Nanobody substitutions at a helical face of DevR

A patch of exposed aromatic and aliphatic side chains bordered by charges poses a double problem: a binder has to cover the greasy surface closely without stranding polar groups away from water. The transcriptional regulatory protein DevR (DosR) from Atribacteria presented such a patch to a 118-residue nanobody. All the structures here came from modelling, and the effects on binding were predicted from those interfaces rather than measured.

The target sequence, possibly a single domain of the protein: MVSTTNKTIKVFLVDDNRFFLEGLAYIIATNQQLQVVGTANNGKEALKKIGEANPNVVVTDLVLPDINGIRLAKEILNKKNDVRVIVLSIYKDPEFIKAAKKVGVFAYLYKDESVDQLNRTIIEAYRSLSIQPTKKV

The starting nanobody, numbered sequentially rather than by an antibody scheme: QVQLQESGGGLVQAGGSLRLSCAASGTFDTILVMGWYRQAPGKEREFVATILIDGTANYADSVKGRFTISRDNAKNTVYLQMNSLKPEDTAVYYCAVLLLADLLTDYWGQGTQVTVSS

Predicted structure:
């Protein structure tokens, strides 16, 4: 019974660098638990496609050509309560991390860290969806 | 540590065909993504086609159905077969690669000129 792990975690990737985006998507898809359900090269495209793809976890770059990734995360999280957002960036400035936390980003990770660390964080983010915070008054 | 050499560009009449090649050499392990971009005078560089190590290809809408990207992993070479060429395909075509070992560094060739006359 080895094939009980399947592509159950739907991941959406946002980055304006096509080569990085395609390469990362390929590597993430080699994990038996993860499925890349879409990609986008800017924030406007991301918001449109995310509405269609219904991902569990969105991984976004900090710097995008039309909107920064923290603002994008805020837009996504304001519209949906069944999604987690991870910022993946080359920028390590503590003020970006602080801003990401304020809008409810699940984690802020660095692009020069291993994809294994990203994969583990995606799985953690997905698992946190089963513990939904109370949305009552 | 990666050097890219494009070839196959030139002058062709509209409706004609060209085949571009780009060979990668130097010190590296695995090329994950290979692709072609182009830049017309006074315009931003734009995506044309990419191909992953497993052969999965992606195309810009403007070239879909006319261009075919392929790669020979043993030779570390990527090809672009360009059919039904139009004057708007006139540009410098750049080869680019992304290594599996370093997703943050993409390598670019010097470019090869493609000119399509009407």
């Amino acid at each position: 019974m080895v094939s009980t792990t399947n592509k159950t975690i739907k991941v959406f990737l946002v980055d304006d660098n096509r080569f990085f985006l395609e390469g990362l998507a390929y590597i993430i898809a080699t994990n038996q638990q993860l499925q890349v359900v879409g990609t986008a090269n800017n924030g406007k495209e991301a918001l449109k496609k995310i509405g269609e793809a219904n991902p569990n976890v969105v991984v976004t770059d900090l710097v995008l050509p039309d909107i920064n990734g923290i603002r994008l995360a805020k837009e996504i999280l304001n519209k949906k309560n069944d999604v987690r957002v991870i910022v993946l960036s080359i920028y390590k400035d503590p003020e970006f991390i602080k801003a990401a936390k304020k809008v409810g980003v699940f984690a802020y990770l660095y692009k020069d860290e291993s994809v294994d660390q990203l994969n583990r964080t995606i799985i953690e983010a997905y698992r946190s969806l089963s513990i939904q915070p109370t949305k009552k008054v | 540590q990666v050097q890219l050499q494009e070839s196959g560009g030139g002058l062709v009449q509209a409706g004609g065909s060209l085949r571009l090649s780009c060979a990668a050499s130097g010190t590296f392990d695995t090329i994950l993504v290979m692709g072609w971009y182009r830049q017309a005078p006074g315009k931003e560089r734009e995506f044309v086609a990419t191909i992953l190590i497993d052969g999965t290809a992606n195309y810009a809408d403007s070239v879909k159905g006319r261009f075919t990207i392929s790669r020979d992993n043993a030779k570390n070479t990527v090809y672009l077969q360009m059919n039904s060429l139009k004057p708007e395909d006139t540009a410098v075509y750049y080869c680019a690669v992304l290594l599996l070992a370093d997703l943050l560094t993409d390598y670019w060739g010097q470019g090869t000129q493609v000119t399509v006359s009407s």

The site centred on the target's helical residues R18, F19, F20, E22, G23, L24, Y26 and I27, flanked by N17, K111 and D112 in loops and by helical V115. The nanobody met it with all three CDR loops and the framework residues Y37 and F47. Each trial was built on the running best, initially the starting design, and its substitutions were carried forward only if it outperformed that design.

Trial 1 made L104A in CDR3, where the leucine lay against the target's F20, K111 and D112. Predicted binding was essentially unchanged, so the substitution was not kept. Alanine still touched K111 and D112 but no longer reached F20. Elsewhere, the nanobody's L103 lost target L24, while its N58 gained target E22. The leucine's bulk was apparently dispensable.

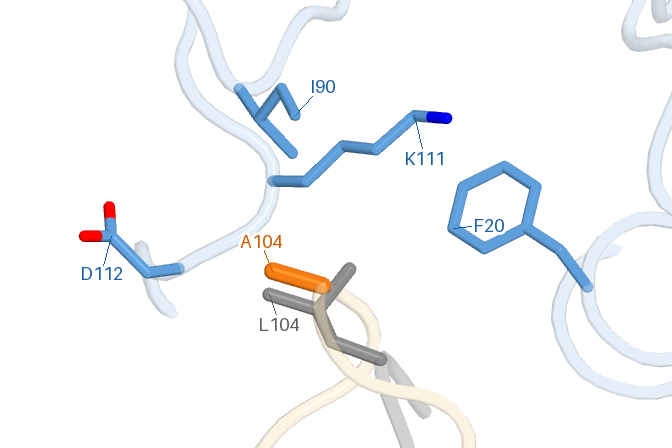
L104A near target F20, I90, K111 and D112, with the old side chain in gray, the new one in orange and the target's residues in blue. Dashes in these pictures mark polar contacts in a single prediction; the description keeps to bonds found in a majority of the models.

Trial 2 introduced L52A in CDR2, shortening a leucine that rested on the target's Y26. The variant underperformed in silico. It could not be placed reliably on the target, so its contacts were unknown, but a methyl group probably covered too little of the tyrosine ring.

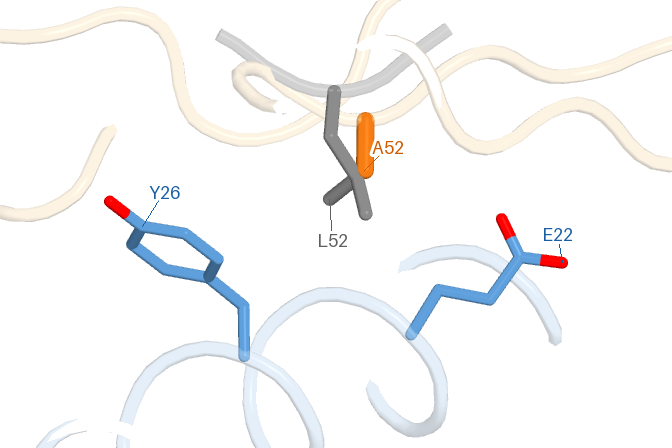
L52A beside target E22 and Y26.

In trial 3, the same leucine against target Y26 became aspartate, L52D. This was predicted to diminish binding sharply, and the binding mode was again uncertain. Beyond giving up hydrophobic surface, aspartate would have brought a negative charge near the target's E22, which may explain why it fared worse than alanine.

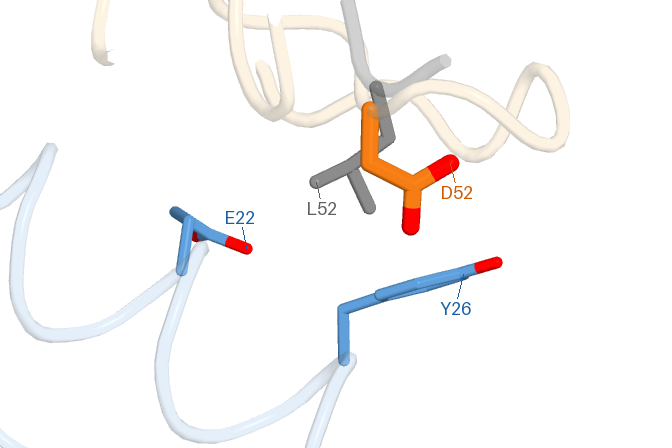
L52D with target E22 and Y26.

Trial 4 combined L52T and D54S, at CDR2 positions that both contacted target Y26. The pair underperformed the running best in silico and gave no dependable model of the complex. Shorter, hydroxyl-bearing side chains may have left the ring less well covered, though their separate effects could not be distinguished.

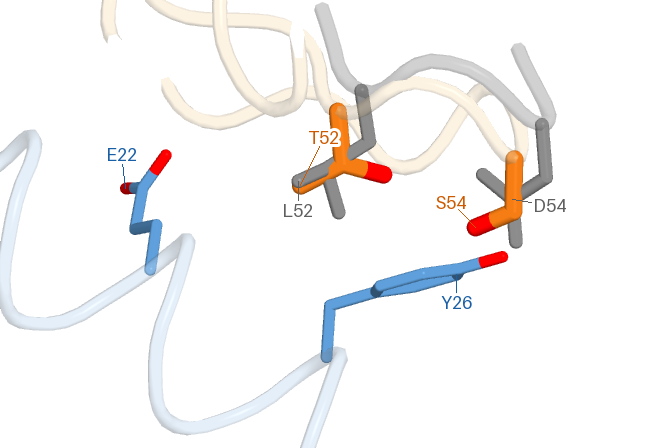
L52T and D54S near target E22 and Y26.

Trial 5 moved to CDR1 with L32N, replacing a leucine that sat against the target's G23, Y26 and I27. Predicted binding fell steeply, and no convincing pose emerged. Glycine leaves a shallow hollow on a helix surface that a leucine can fill. An amide there would probably have shed water without finding good hydrogen-bond partners.

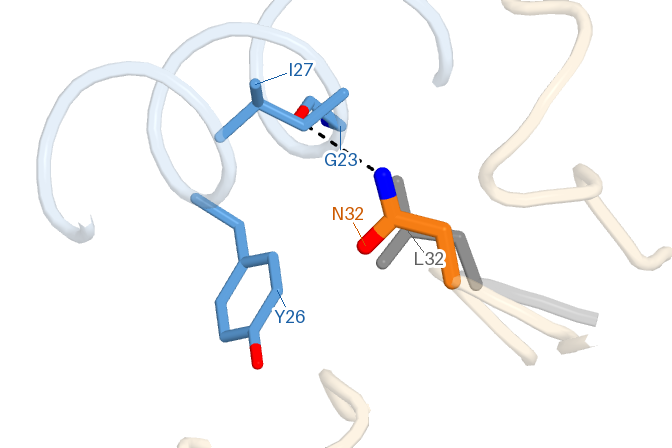
L32N facing target G23, Y26 and I27.

Trial 6 tested A96F at the base of CDR3, where the alanine touched target F19. It underperformed in silico by a wide margin, with no trustworthy placement. Aromatic rings often pair well, but F19 was already surrounded by the nanobody's V33, Y37, T50 and L98, and there was probably no room for another ring.

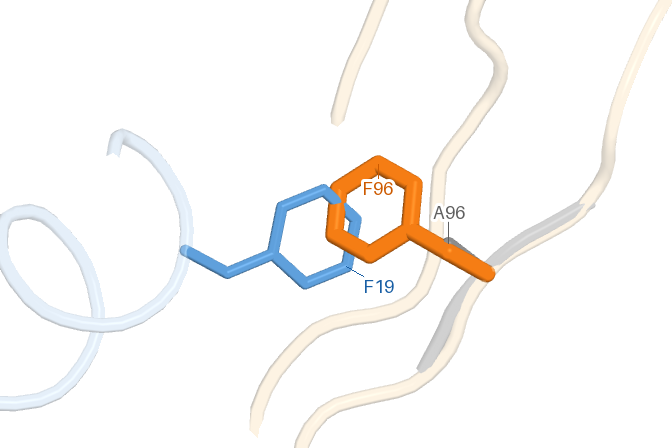
A96F near target F19, with the variant laid onto the earlier design's pose.

Trial 7 returned to the leucine over target G23, Y26 and I27 with L32H. The substitution was predicted to diminish binding greatly, and the complex was left unresolved. Histidine is flat and polar, so its result, together with asparagine's, suggested that this hollow suited an aliphatic side chain.

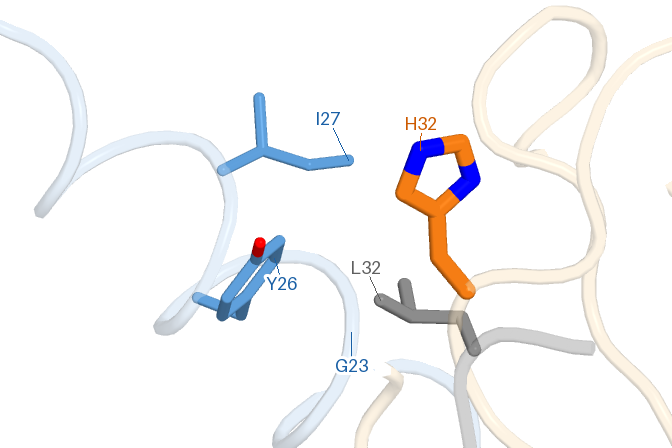
L32H against target G23, Y26 and I27.

Trial 8 made D106E in CDR3, where the aspartate only grazed the target's N17. The variant strongly outperformed the starting design in silico and became the running best. Glutamate formed a hydrogen bond to N17, and the nanobody's N58 came into contact with target E22. With the charge unchanged, the likely advantage was reach: an extra methylene let the carboxylate meet the asparagine. In this model, the nanobody's L104 lay against target F20, L24 and V115.

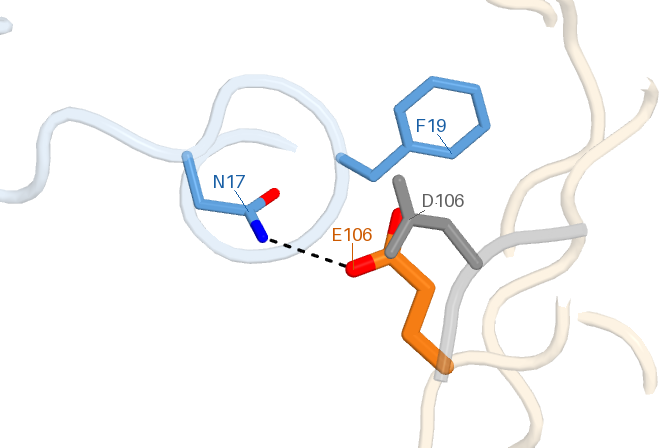
D106E with target N17 and F19.

Trial 9, now with E106 in place, introduced V33I at a CDR1 valine that contacted target F19. It was predicted to diminish binding. Isoleucine retained F19 and also reached target E22, while the nanobody's N58 lost its contact with that glutamate. The added carbon may have crowded a snug fit and pressed nonpolar surface against a charged residue.

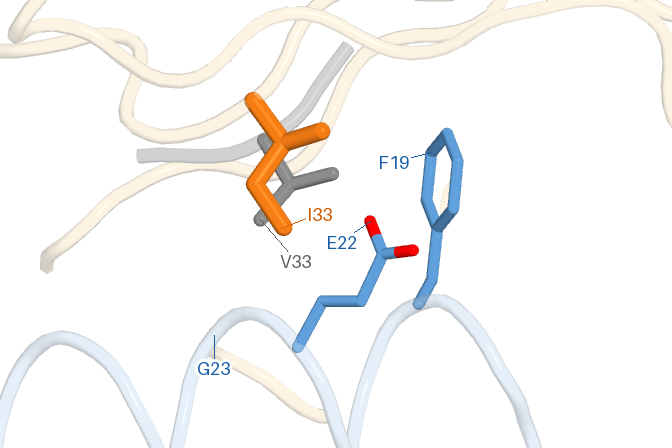
V33I among target F19, E22 and G23.

Trial 10 made D102E in CDR3, at a residue whose backbone was hydrogen-bonded to the backbone of target V115. The variant was level with the running best in silico and was not adopted. The bond persisted, and since it involved only main-chain atoms, a longer side chain presumably had little to add.

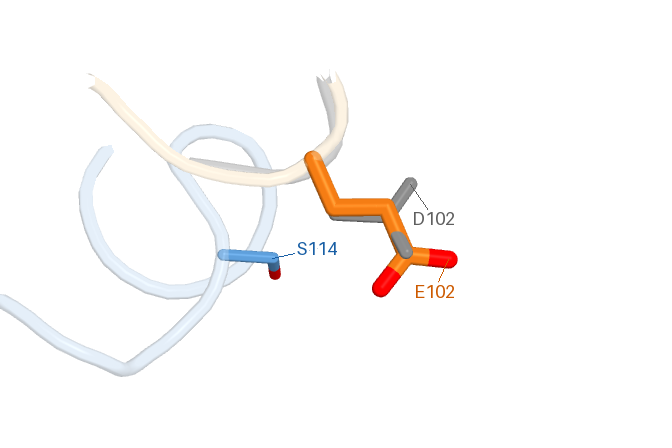
D102E near target S114.

Trial 11 paired G35Y in CDR1 with L52Y in CDR2. The glycine had made only glancing contact with target F19, and the leucine lay on target Y26. Together they underperformed badly in silico, leaving no credible pose. A tyrosine at 35 could have crowded F19, and one at 52 could have been too bulky beside Y26. Either might have been responsible.

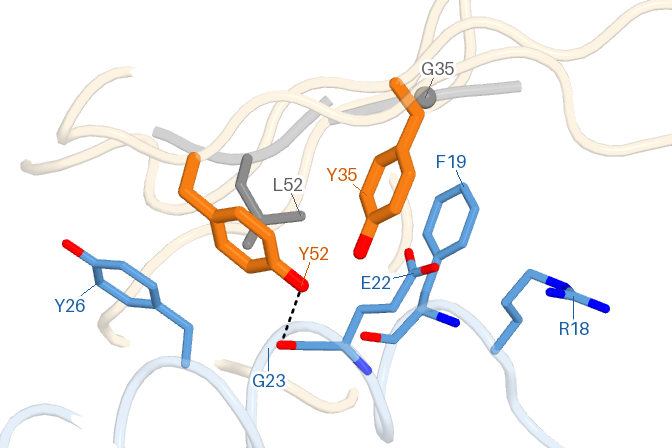
G35Y and L52Y with target R18, F19, E22, G23 and Y26.

Trial 12 changed CDR3 with L100Y and L104E. The first leucine touched target I27, and the second target F20, L24 and V115. A large loss of binding was predicted. Y100 still met I27, but E104 had left its hydrophobic partners and lay against target D112. Neighbouring carboxylates offered a plausible penalty, although the tyrosine may also have contributed.

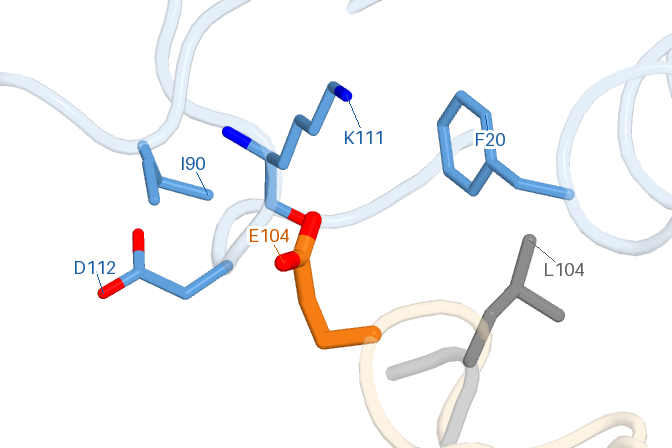
L104E near target F20, I90, K111 and D112, with the old binder laid onto the new pose.

Trial 13 tested D54Y, replacing the CDR2 aspartate that contacted target Y26. This variant fell far short of the running best in silico, and its position on the target was uncertain. The earlier contact did not explain why. Aspartate often stabilizes tight turns, so a change in loop shape was one possibility.

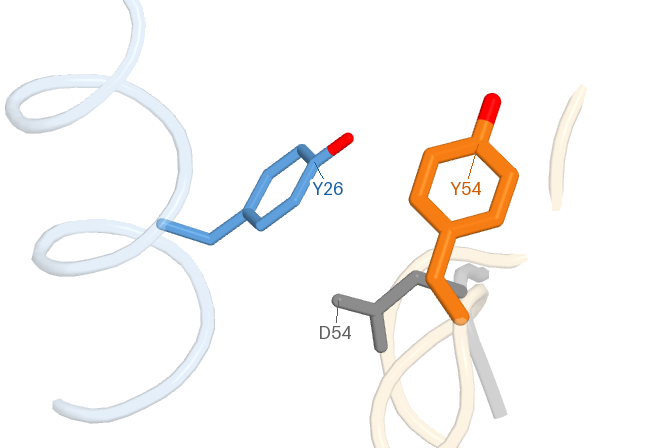
D54Y beside target Y26.

Trial 14 brought together T50R and I53L in CDR2. The threonine lay against target F19 and E22 and hydrogen-bonded to E22, while the isoleucine touched target Y26. The combination was predicted to diminish binding severely and produced no reliable pose. Arginine might pair with glutamate in principle, but it may have been too long for the space beside F19. The loss of β-branching at 53 could also have mattered.

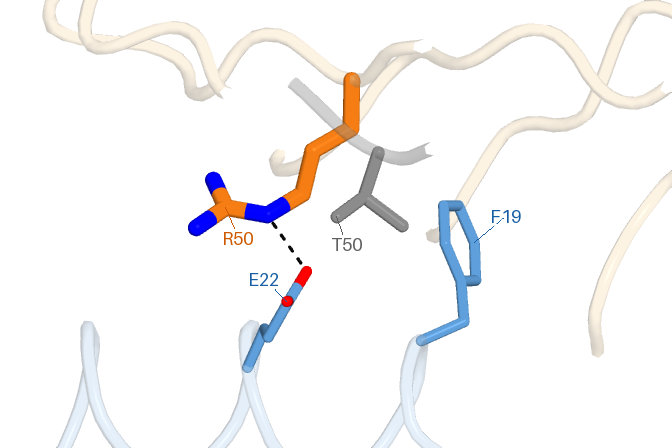
T50R with target F19 and E22.

Trial 15 combined T50N, at the threonine contacting target F19 and E22, with L104G, at the leucine contacting target F20, L24 and V115. Predicted binding held roughly steady, and neither substitution was kept. N50 stayed on F19 and hydrogen-bonded to the backbone of target R18 instead of to E22. G104 formed a main-chain hydrogen bond with target K111, and the nanobody's F47 gained F19. The new interactions may have roughly offset those lost.

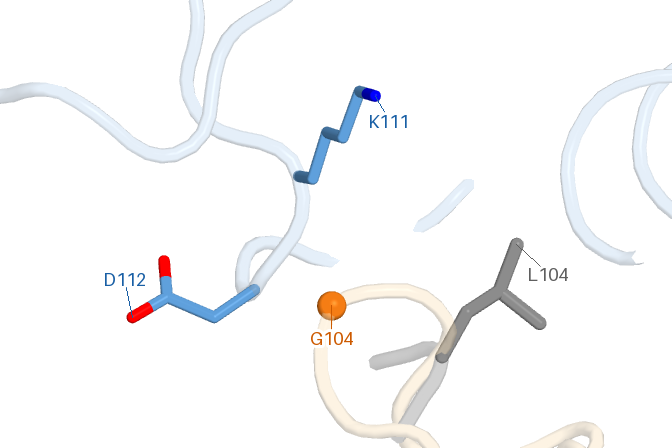
L104G near target K111 and D112, with the old binder laid onto the new pose.

Trial 16 introduced I53R and L104R, replacing the isoleucine on target Y26 and the leucine on target F20, L24 and V115. The variant heavily underperformed in silico and could not be positioned with confidence. Both substitutions put long, charged side chains where hydrophobic packing had been, a likely cost that could not be assigned to either alone.

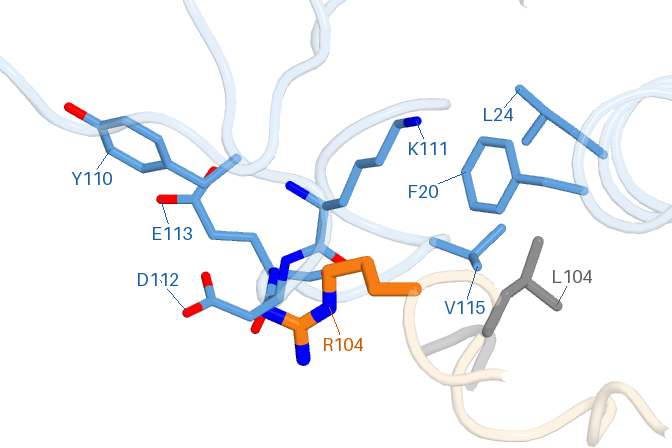
L104R among target F20, L24, K111, D112 and V115, with the variant laid onto the earlier design's pose.

Trial 17 paired N58S in CDR2, where the asparagine touched target E22, with L104A, again removing the leucine from target F20, L24 and V115. This was predicted to boost binding, and both substitutions entered the running best. S58 hydrogen-bonded to target R18, and A104 settled against target K111 and D112. The nanobody's F47 gained target F19, while its T50 lost the hydrogen bond to E22. L104A had been neutral in the starting design, which made the serine's new bond an attractive explanation, but N58S was never tested alone.

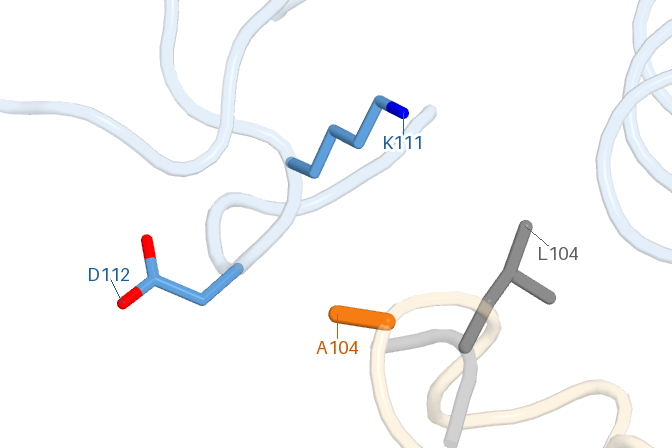
L104A beside target K111 and D112, with the old binder laid onto the new pose.

The best design overall thus carried N58S, L104A and D106E. It far outperformed the start in silico, and its interface was modelled with confidence.

Its sequence: QVQLQESGGGLVQAGGSLRLSCAASGTFDTILVMGWYRQAPGKEREFVATILIDGTASYADSVKGRFTISRDNAKNTVYLQMNSLKPEDTAVYYCAVLLLADLATEYWGQGTQVTVSS

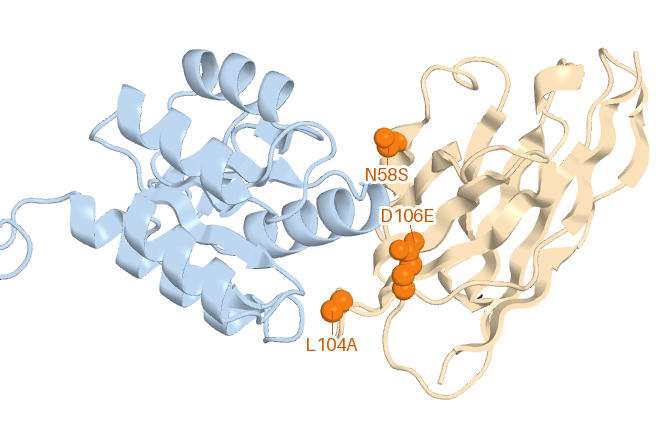
The whole final complex, with the target in pale blue, the nanobody in pale orange and the side chains that differ from the start as orange spheres.

Taken together, the predictions favored a closely fitted hydrophobic core. Target F19 was enclosed by the nanobody's V33, Y37, F47, T50, A96 and L98, and enlarging 33 or 96 was unfavorable. Leucine was preferred at nanobody position 32, over target G23, Y26 and I27, and at 52, where it joined I53 and D54 around Y26. The nanobody's L100 and L103 covered the remaining hydrophobic surface across target F20, L24 and I27, although their importance was not tested individually.

At the rim, the predictions favored polar side chains of suitable length: glutamate at 106 to reach target N17 and, less certainly, serine at 58 for target R18. Position 104 could be small, and the hydrogen bond from 50 to target E22 appeared expendable. The changes to avoid were polar or shortened replacements for the leucines at 32 and 52, added bulk around target F19, and tyrosine at 54. Long charged side chains at 50, 53 and 104 were also suspect, though they were seen only alongside other substitutions.